# An antibody Fv against a fibronectin type-III domain of usherin

This site on usherin's fibronectin type-III domain posed a problem of mixed chemistry. Prolines, methionines and aromatic rings lay among charged side chains and exposed backbone, so an antibody had to cover nonpolar surface without stranding polar groups away from water.

Target sequence: GVLPPRLSSATPTSLQVVWSTPARNNAPGSPRYQLQMRSGDSTHGFLELFSNPSASLSYEVSDLQPYTEYMFRLVASNGFGSAHSSWIPFMTAED

Starting Fv: VH: QITLKESGPTLVKPTQTLTLTCTFSGFSLDDEGAHYSWIRQPPGKALEWLASIFYYDYQAYNPSLKSRLTVTKDTSKNQVVLTMTNMDPVDTATYYCARGEDTNLDYWGQGTLVTVSS VL: DIQMTQSPSSLSTSVGDRVTITCRASQDIDDELAWYQQKPGKAPKLLIYDADKLQSGVASRFSGSGSGTDFTFTISSLQPEDVATYFCQQNKKFRWTFGQGTKLEIK

Structure prediction before any mutation:
């Protein structure tokens, strides 16, 4: 399955999120990624951070609240379809 | 075959620090995508999640207990360790360790009852 | 926190009967819900994940359905070995929370 992303760094207002290409690619074409984010209290699902699925392996999320958990999951897509990781929580730093 | 086993004291006194160890067999703790959790169940009550450690050693804690909890992973010993400070009789519970790879906890230890009393 | 409320708290029925247990979340959790079986003195065992997906090696008489706030767990034909406590877990919001459980017994 798709592995959850990793946290590279955190400030009180930002999270730097990173991931890797799969070790095995069983489908044609290079995978493309979407990063989905939600706050812990959202009842409207999630935000998609890229305008379009991207070949990027990182994303810096800004304008976040201090000492607050945000949930992330990675969506990988290719010529056969798409799959997502589990949600993983990352915490912004304290002020 | 994957198995998990909790170990540690079964009786602690109020204010003492509890240290529980979960030992894994049949796999390596550095498997990508795995996460390890501690969950407790007071007698007759619902399960309560305490802490998780994700791959790359990212840690998450139950906010109501965060100041009392530390979770660590030692891949050389195939162990995940929970430390909980300032124990109180209300913390009497069966403590489980569990492993998951996605949104579920698909391998659980048998649990260890920890009683907190004078 | 997302509270998980199960109904009924206990249930006594006959072998072969259809069993239905419900779980309600205090807020929308999409399909981020799992069902567990816990036999006396044993660790919980995962049966259903993502509300309706059967875990590998689990008998097909177990099923789940629902999304949003209302979820149902079903045993299509109760077997003697199904005596256990069943509970749900949400994993939409971090600080995973569990239902209080439903104790299932044979008449």
């Amino acid at each position: 399955g798709v592995l959850p992303p990793r946290l590279s760094s955190a400030t009180p207002t930002s999270l730097q999120v990173v991931w890797s290409t799969p070790a095995r690619n069983n489908a044609p074409g290079s995978p493309r990624y979407q990063l989905q984010m939600r706050s812990g209290d959202s009842t409207h699902g999630f935000l998609e951070l890229f305008s379009n699925p991207s070949a990027s392996l990182s994303y810096e999320v800004s304008d976040l609240q201090p000492y607050t958990e945000y949930m992330f999951r990675l969506v990988a897509s290719n010529g056969f379809g798409s799959a997502h990781s589990s949600w993983i929580p990352f915490m912004t730093a304290e002020d | 075959q994957i198995t998990l086993k909790e170990s540690g004291p079964t009786l602690v006194k109020p204010t003492q620090t509890l240290t529980l160890t979960c030992t894994f067999s049949g796999f390596s703790l550095d498997d990508e995508g795995a996460h390890y959790s501690w969950i407790r169940q007071p007698p007759g009550k619902a399960l309560e999640w305490l802490a998780s450690i994700f791959y790359y050693d990212y840690q998450a804690y139950n906010p109501s207990l965060k100041s009392r909890l530390t979770v660590t992973k030692d891949t050389s010993k195939n162990q995940v360790v929970l430390t909980m400070t300032n124990m109180d009789p209300v913390d009497t519970a069966t403590y489980y360790c569990a492993r998951g790879e996605d949104t579920n906890l698909d391998y659980w230890g048998q649990g260890t009852l920890v009683t907190v009393s004078s | 926190d997302i509270q998980m409320t199960q109904s009924p708290s206990s249930l006594s029925t006959s072998v072969g009967d259809r069993v239905t247990i419900t779980c309600r979340a205090s807020q929308d959790i999409d399909d981020e819900l799992a069902w567990y079986q816990q036999k006396p003195g044993k660790a919980p065992k995962l049966l259903i994940y993502d509300a309706d997906k059967l875990q590998s090696g689990v008998a097909s008489r177990f099923s789940g359905s629902g999304s949003g706030t209302d979820f149902t767990f079903t045993i299509s034909s109760l077997q003697p070995e199904d005596v256990a406590t069943y509970f749900c877990q949400q994993n939409k919001k971090f600080r995973w929370t569990f239902g209080q459980g439903t104790k299932l017994e044979i008449k």

All structures and outcomes here were computed, and none was checked by experiment. Each candidate was made from, and compared with, the working design, meaning the best one so far. Numbering is sequential along each chain and follows no antibody scheme. Antibody residues are marked heavy or light, and all others belong to the target.

## The aromatic residues of CDR-H2 and CDR-L3

Heavy Y56V + light E32D scored below the starting design. Heavy Tyr56 had rested against target Arg6, while light Glu32 only grazed Arg38. Both mutations shortened a side chain facing an arginine, but the complex could not be modelled reliably, and neither could be blamed individually.

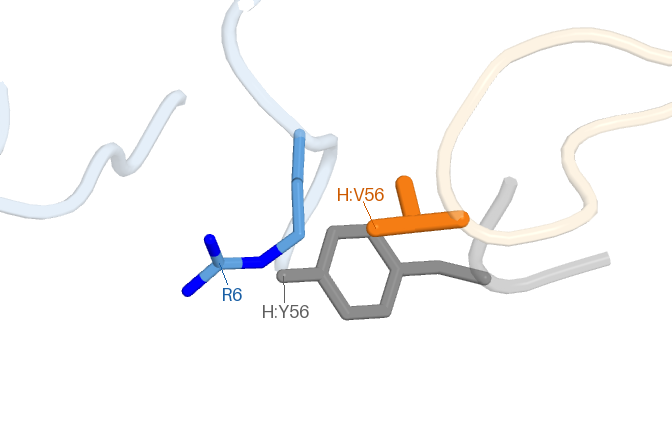
Heavy Y56V is shown beside target Arg6, with the old side chain gray, the new one orange and the target blue. Here and below, any dashes link polar atoms that lie close in one sampled model; the text goes by what most predictions agree on, which may be fewer bonds.

Heavy F54R was strongly disfavored by the calculation. The phenylalanine had covered Ile88 and Pro89 on a target strand, and the mutant found no convincing binding mode. A charged group was probably a poor partner for that hydrocarbon surface.

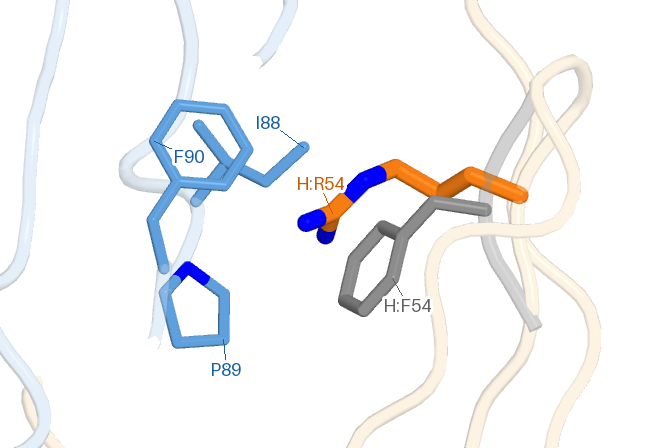
Heavy F54R is laid onto the earlier design's pose, with target Ile88, Pro89 and Phe90.

Heavy Y58V + light F94Y scored lower than the working design. Heavy Tyr58 had touched Leu7, Pro89 and Phe90 and hydrogen-bonded to the backbone of Pro89 and Met91, while light Phe94 lay against Glu69, Met71 and Pro89. A valine side chain cannot make such bonds, but with paired mutations and no dependable structure, the cause stayed open.

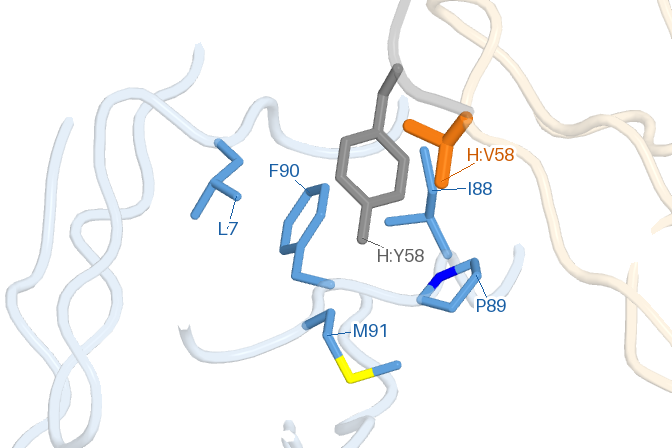
Heavy Y58V is shown with target Leu7, Ile88, Pro89, Phe90 and Met91.

Heavy E32W + light F94L fell far below the working design. Heavy Glu32, in CDR-H1, had leaned on Leu3. Extra bulk there or loss of the flat ring at light 94 might have spoiled the fit, though the predicted placement was too uncertain to tell.

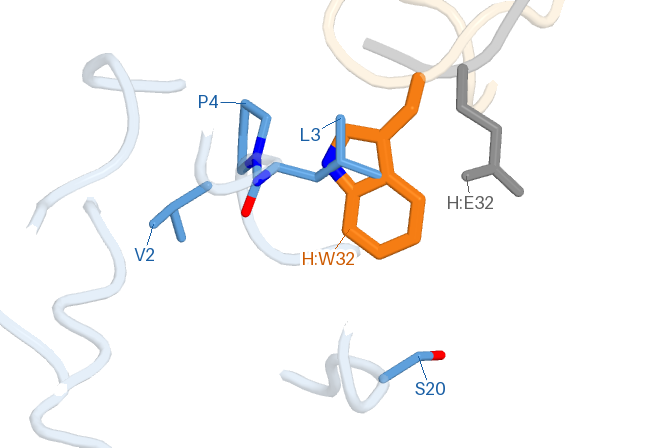
Heavy E32W is laid onto the earlier design's pose, near target Val2, Leu3, Pro4 and Ser20.

The calculation strongly disfavored heavy F54Y. Only a hydroxyl was added to the ring over Ile88 and Pro89, yet no well-defined complex emerged. That hydroxyl may have lacked either room or a hydrogen-bond partner.

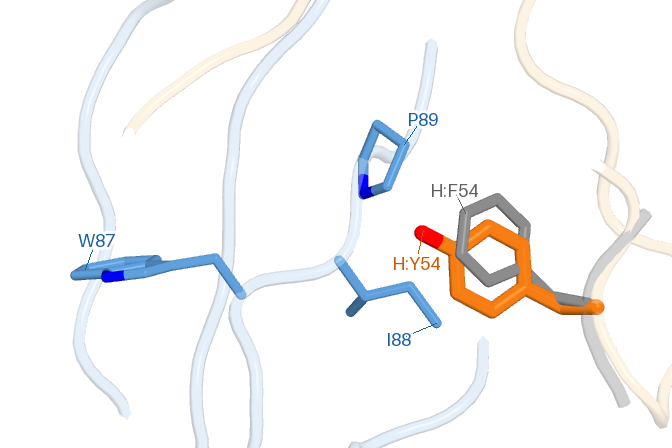
Heavy F54Y is shown with target Trp87, Ile88 and Pro89.

Heavy Y58F + light F94Y scored far lower than the working design. The pair removed the hydroxyl that had reached the target backbone and added one to the ring near Met71 and Pro89. Keeping both rings was evidently insufficient, although no trustworthy model showed which change mattered.

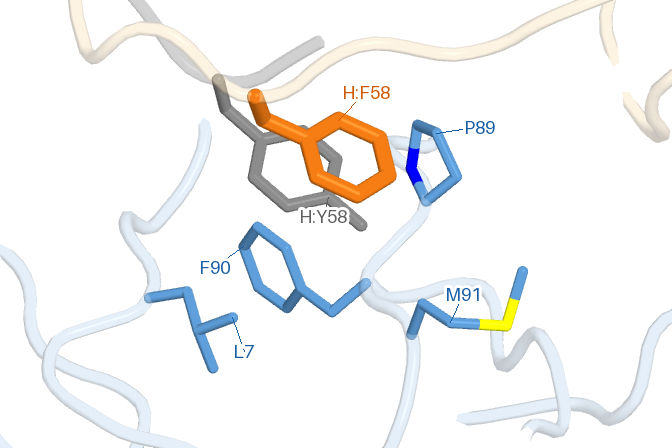
Heavy Y58F is shown with target Leu7, Pro89, Phe90 and Met91.

Heavy Y58F + light N91D was also heavily disfavored. Light Asn91 had only brushed Arg38, where an aspartate could in principle attract the positive charge. The missing heavy-chain hydroxyl was again a suspect, but this pair did not isolate it and gave no settled binding mode.

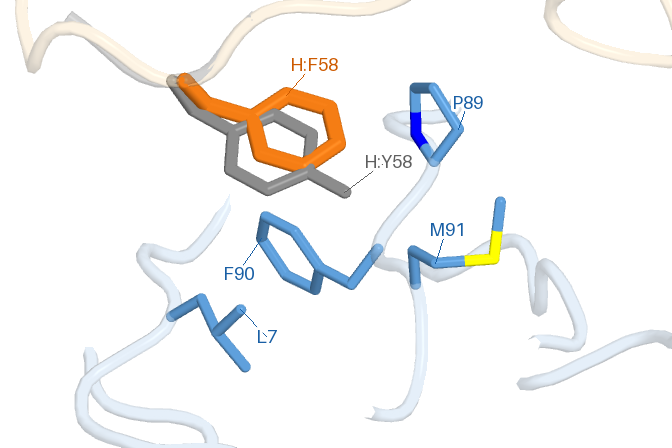
Heavy Y58F is laid onto the earlier design's pose, beside target Leu7, Pro89, Phe90 and Met91.

## The strands bearing target Arg6, Glu69 and Pro89

Heavy A60L + light K93L scored far above the start and became the working design. Heavy Ala60 had scarcely reached Pro89, whereas the leucine lay against both Pro89 and Met91. Light Leu93 kept the lysine's contact with Gly40 and added Glu69, and neighboring light Phe94 gained Trp87. Broader nonpolar coverage was the likely benefit, though the credit could not be divided between the leucines.

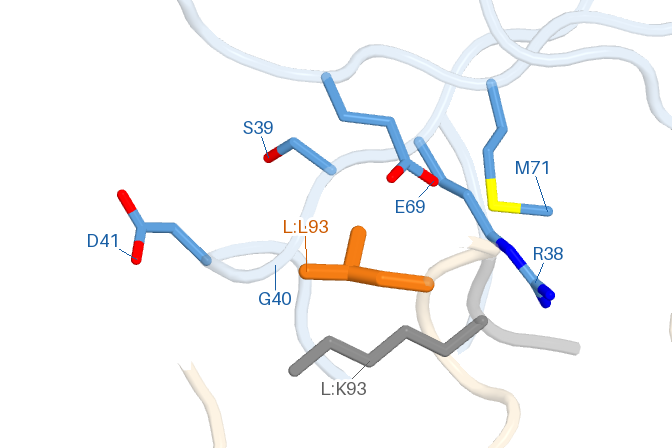
Light K93L is shown with target Arg38, Ser39, Gly40, Asp41, Glu69 and Met71.

Heavy Y56W scored below this new working design. The indole kept the tyrosine's contact with Arg6 and extended to Leu7, but the antibody sat differently on the target. Accommodating the larger ring may have cost more than the added contact returned.

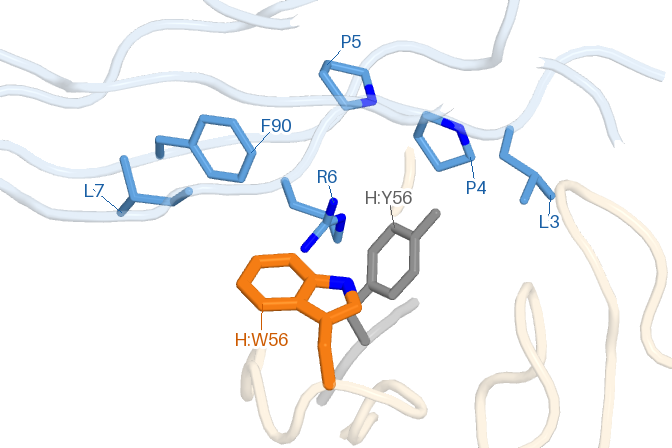
Heavy Y56W is shown with target Leu3, Pro4, Pro5, Arg6, Leu7 and Phe90.

Light R95H was disfavored. The arginine, in CDR-L3, had made a salt bridge and a backbone hydrogen bond to Glu69, and the largely neutral histidine kept only the hydrogen bond. Light Asn91 and light Lys92 gained backbone bonds to Arg38, but these apparently did not offset the lost charge pair and the separation of light Phe94 from Trp87.

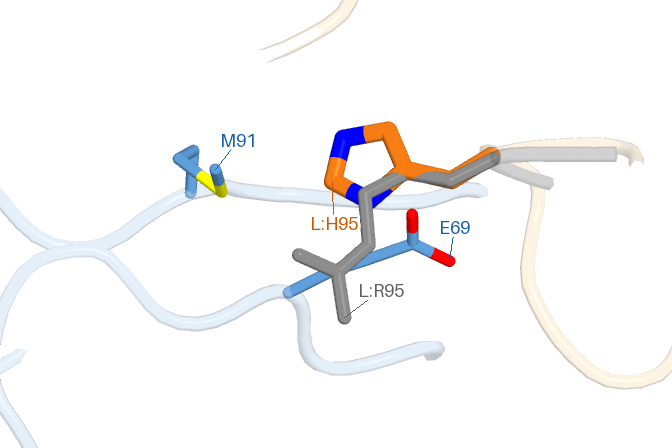
Light R95H is shown with target Glu69 and Met91.

Heavy F54I scored below the working design. Isoleucine still covered Ile88 and Pro89, and contacts formed from heavy Asp102 to Trp87 and from the light Lys92 backbone to Arg38. However, heavy Tyr58 lost Leu7 and its bond to Met91, and heavy Leu60 also left Met91. The phenyl ring's shape therefore seemed to help seat the rest of CDR-H2.

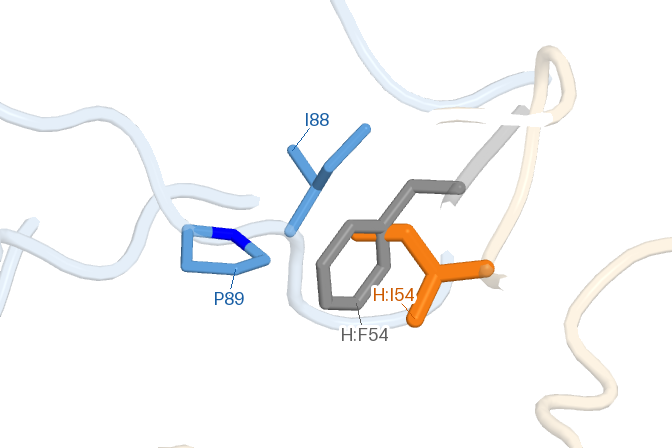
Heavy F54I is shown with target Ile88 and Pro89.

## The CDR-H2 tyrosines

The calculation disfavored heavy Y55F + heavy Y58F. At heavy 55, the ring held on to Leu3 but lost Pro4. At heavy 58, it stayed on Phe90, traded Leu7 for Pro89 and could no longer bond to the Met91 backbone. Either missing hydroxyl could have contributed.

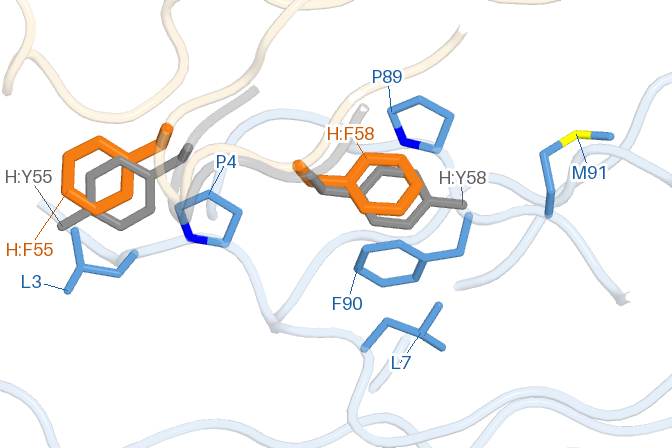
Heavy Y55F + heavy Y58F is shown with target Leu3, Pro4, Leu7, Pro89, Phe90 and Met91.

Heavy Y58F alone scored far below the working design. The ring again exchanged Leu7 for Pro89 and lost the Met91 bond. This isolated the hydroxyl, which probably anchored the loop by satisfying a backbone polar group. The contacts did not explain why the preceding pair had suffered less.

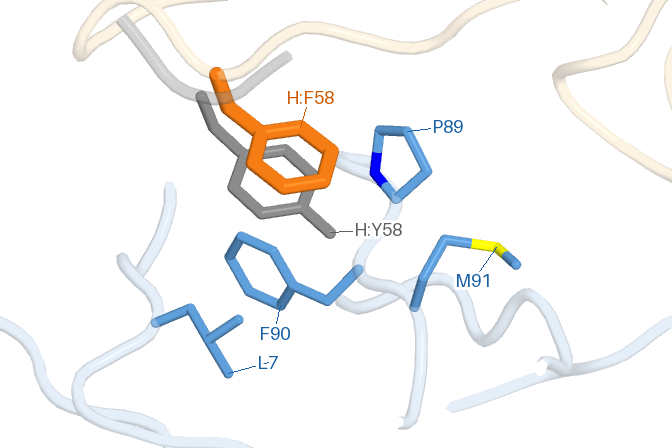
Heavy Y58F is shown among target Leu7, Pro89, Phe90 and Met91.

## CDR-H1 and the target's N-terminal segment

Heavy D31S was disfavored. Neither side chain touched the target consistently, yet heavy Tyr55 lost Leu3, heavy Leu60 lost Met91, and light Lys92 left Gly40 while gaining a backbone bond to Arg38. Any role for the aspartate was presumably indirect, perhaps in shaping the loop.

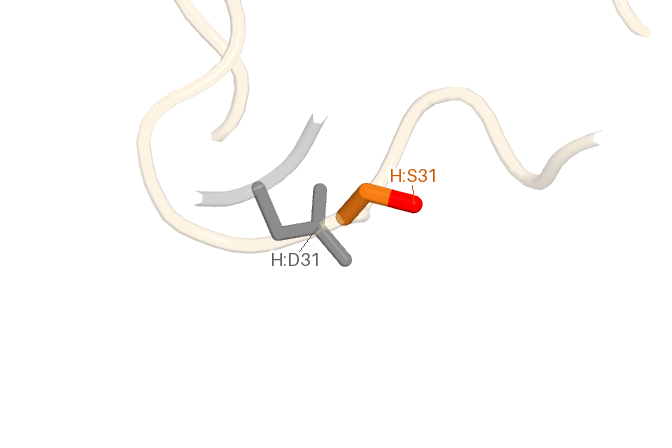
Heavy D31S is shown with no target residue close enough to draw.

Heavy E32P scored above the working design and was carried forward with the two leucines. Proline kept the contact with Leu3 while removing a charge beside that nonpolar side chain, and it may have stiffened the loop. In CDR-H3, heavy Glu101 gained a hydrogen bond to Ser86 and heavy Asp102 settled against Trp87. The improvement came despite light Lys92 approaching the similarly charged Arg38.

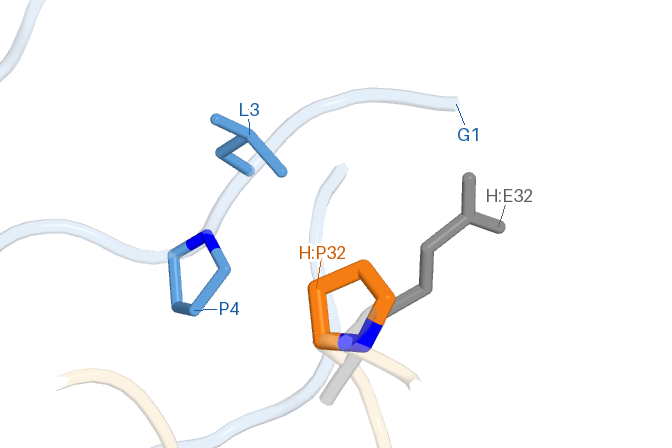
Heavy E32P is shown with target Gly1, Leu3 and Pro4.

## The light-chain loops

Light F94Y was strongly disfavored by the calculation. The phenylalanine had nestled among Met71, Trp87, Ile88 and Pro89, with a backbone hydrogen bond to Glu69. Tyrosine instead met Pro4, Ser86 and Ile88 as the antibody shifted. Light Lys92 and light Leu93 reached Trp87 and heavy Tyr58 bonded to the Pro89 backbone, but heavy Pro32 and heavy Tyr55 lost Leu3, and heavy Phe54 lost Pro89. The original nonpolar niche probably could not accommodate a hydroxyl.

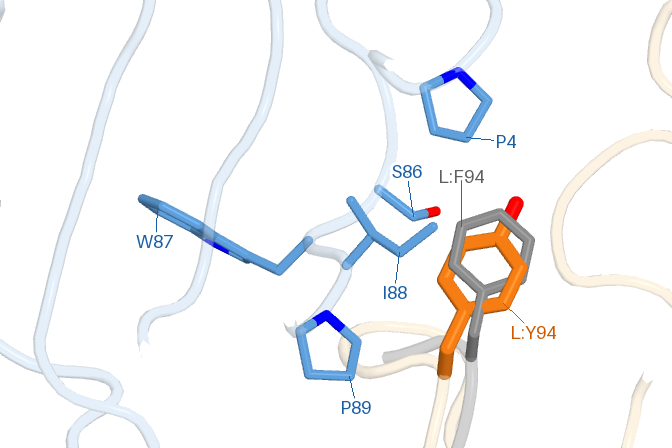
Light F94Y is shown with the old binder laid onto the new pose, near target Pro4, Ser86, Trp87, Ile88 and Pro89.

Light D28S scored about level with the working design and was not retained. Both residues, in CDR-L1, merely skimmed Gly40, consistent with a peripheral position where the charge mattered little.

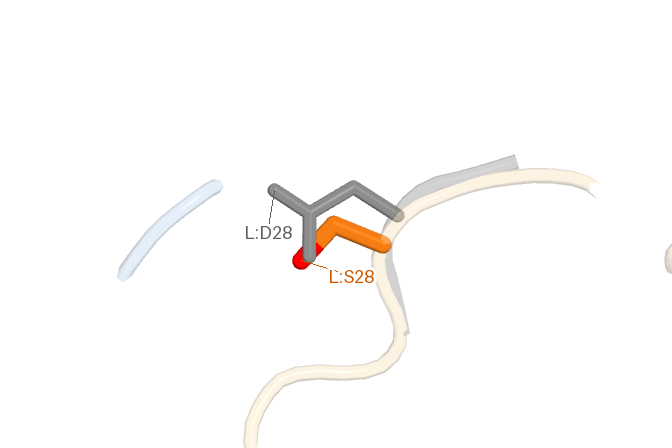
Light D28S is shown with no target residue near enough to draw.

## The whole interface

The best design overall carried heavy E32P + heavy A60L + light K93L. It scored far above the start, and its interface was predicted with confidence.

Final Fv: VH: QITLKESGPTLVKPTQTLTLTCTFSGFSLDDPGAHYSWIRQPPGKALEWLASIFYYDYQLYNPSLKSRLTVTKDTSKNQVVLTMTNMDPVDTATYYCARGEDTNLDYWGQGTLVTVSS VL: DIQMTQSPSSLSTSVGDRVTITCRASQDIDDELAWYQQKPGKAPKLLIYDADKLQSGVASRFSGSGSGTDFTFTISSLQPEDVATYFCQQNKLFRWTFGQGTKLEIK

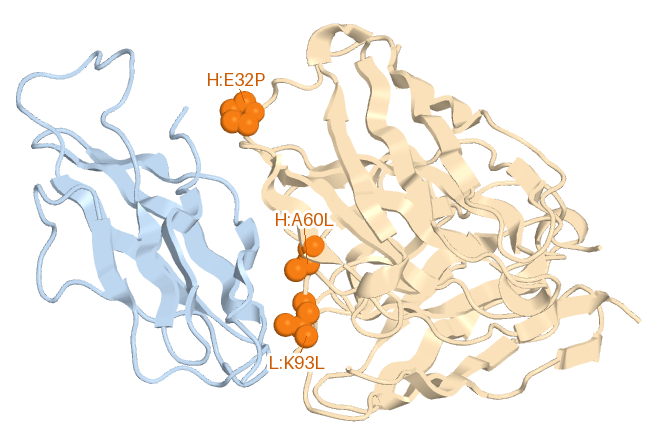
The final complex is shown with the target pale blue, the binder pale orange and the side chains that differ from the start as orange spheres.

The predictions favored a nonpolar core along the target stretch from Trp87 to Met91. It was carried by phenylalanines at heavy 54 and light 94, together with a tyrosine at heavy 58 whose hydroxyl reached the Met91 backbone. Leucines at heavy 60 and light 93, tested only together, extended this surface. Proline at heavy 32 and tyrosines at heavy 55 and 56 covered Leu3, Pro4 and Arg6. Among the polar positions, arginine was preferred to histidine at light 95, beside Glu69, and aspartate to serine at heavy 31.

The changes to avoid, according to the calculation, were a hydroxyl on either core phenylalanine, a positive charge or branched aliphatic side chain at heavy 54, a larger ring at heavy 56, and loss of the hydroxyl at heavy 58. In these models, phenylalanine and tyrosine were not interchangeable at the core: a bare ring suited the nonpolar surfaces, and a hydroxyl was favored where the target backbone offered it a partner.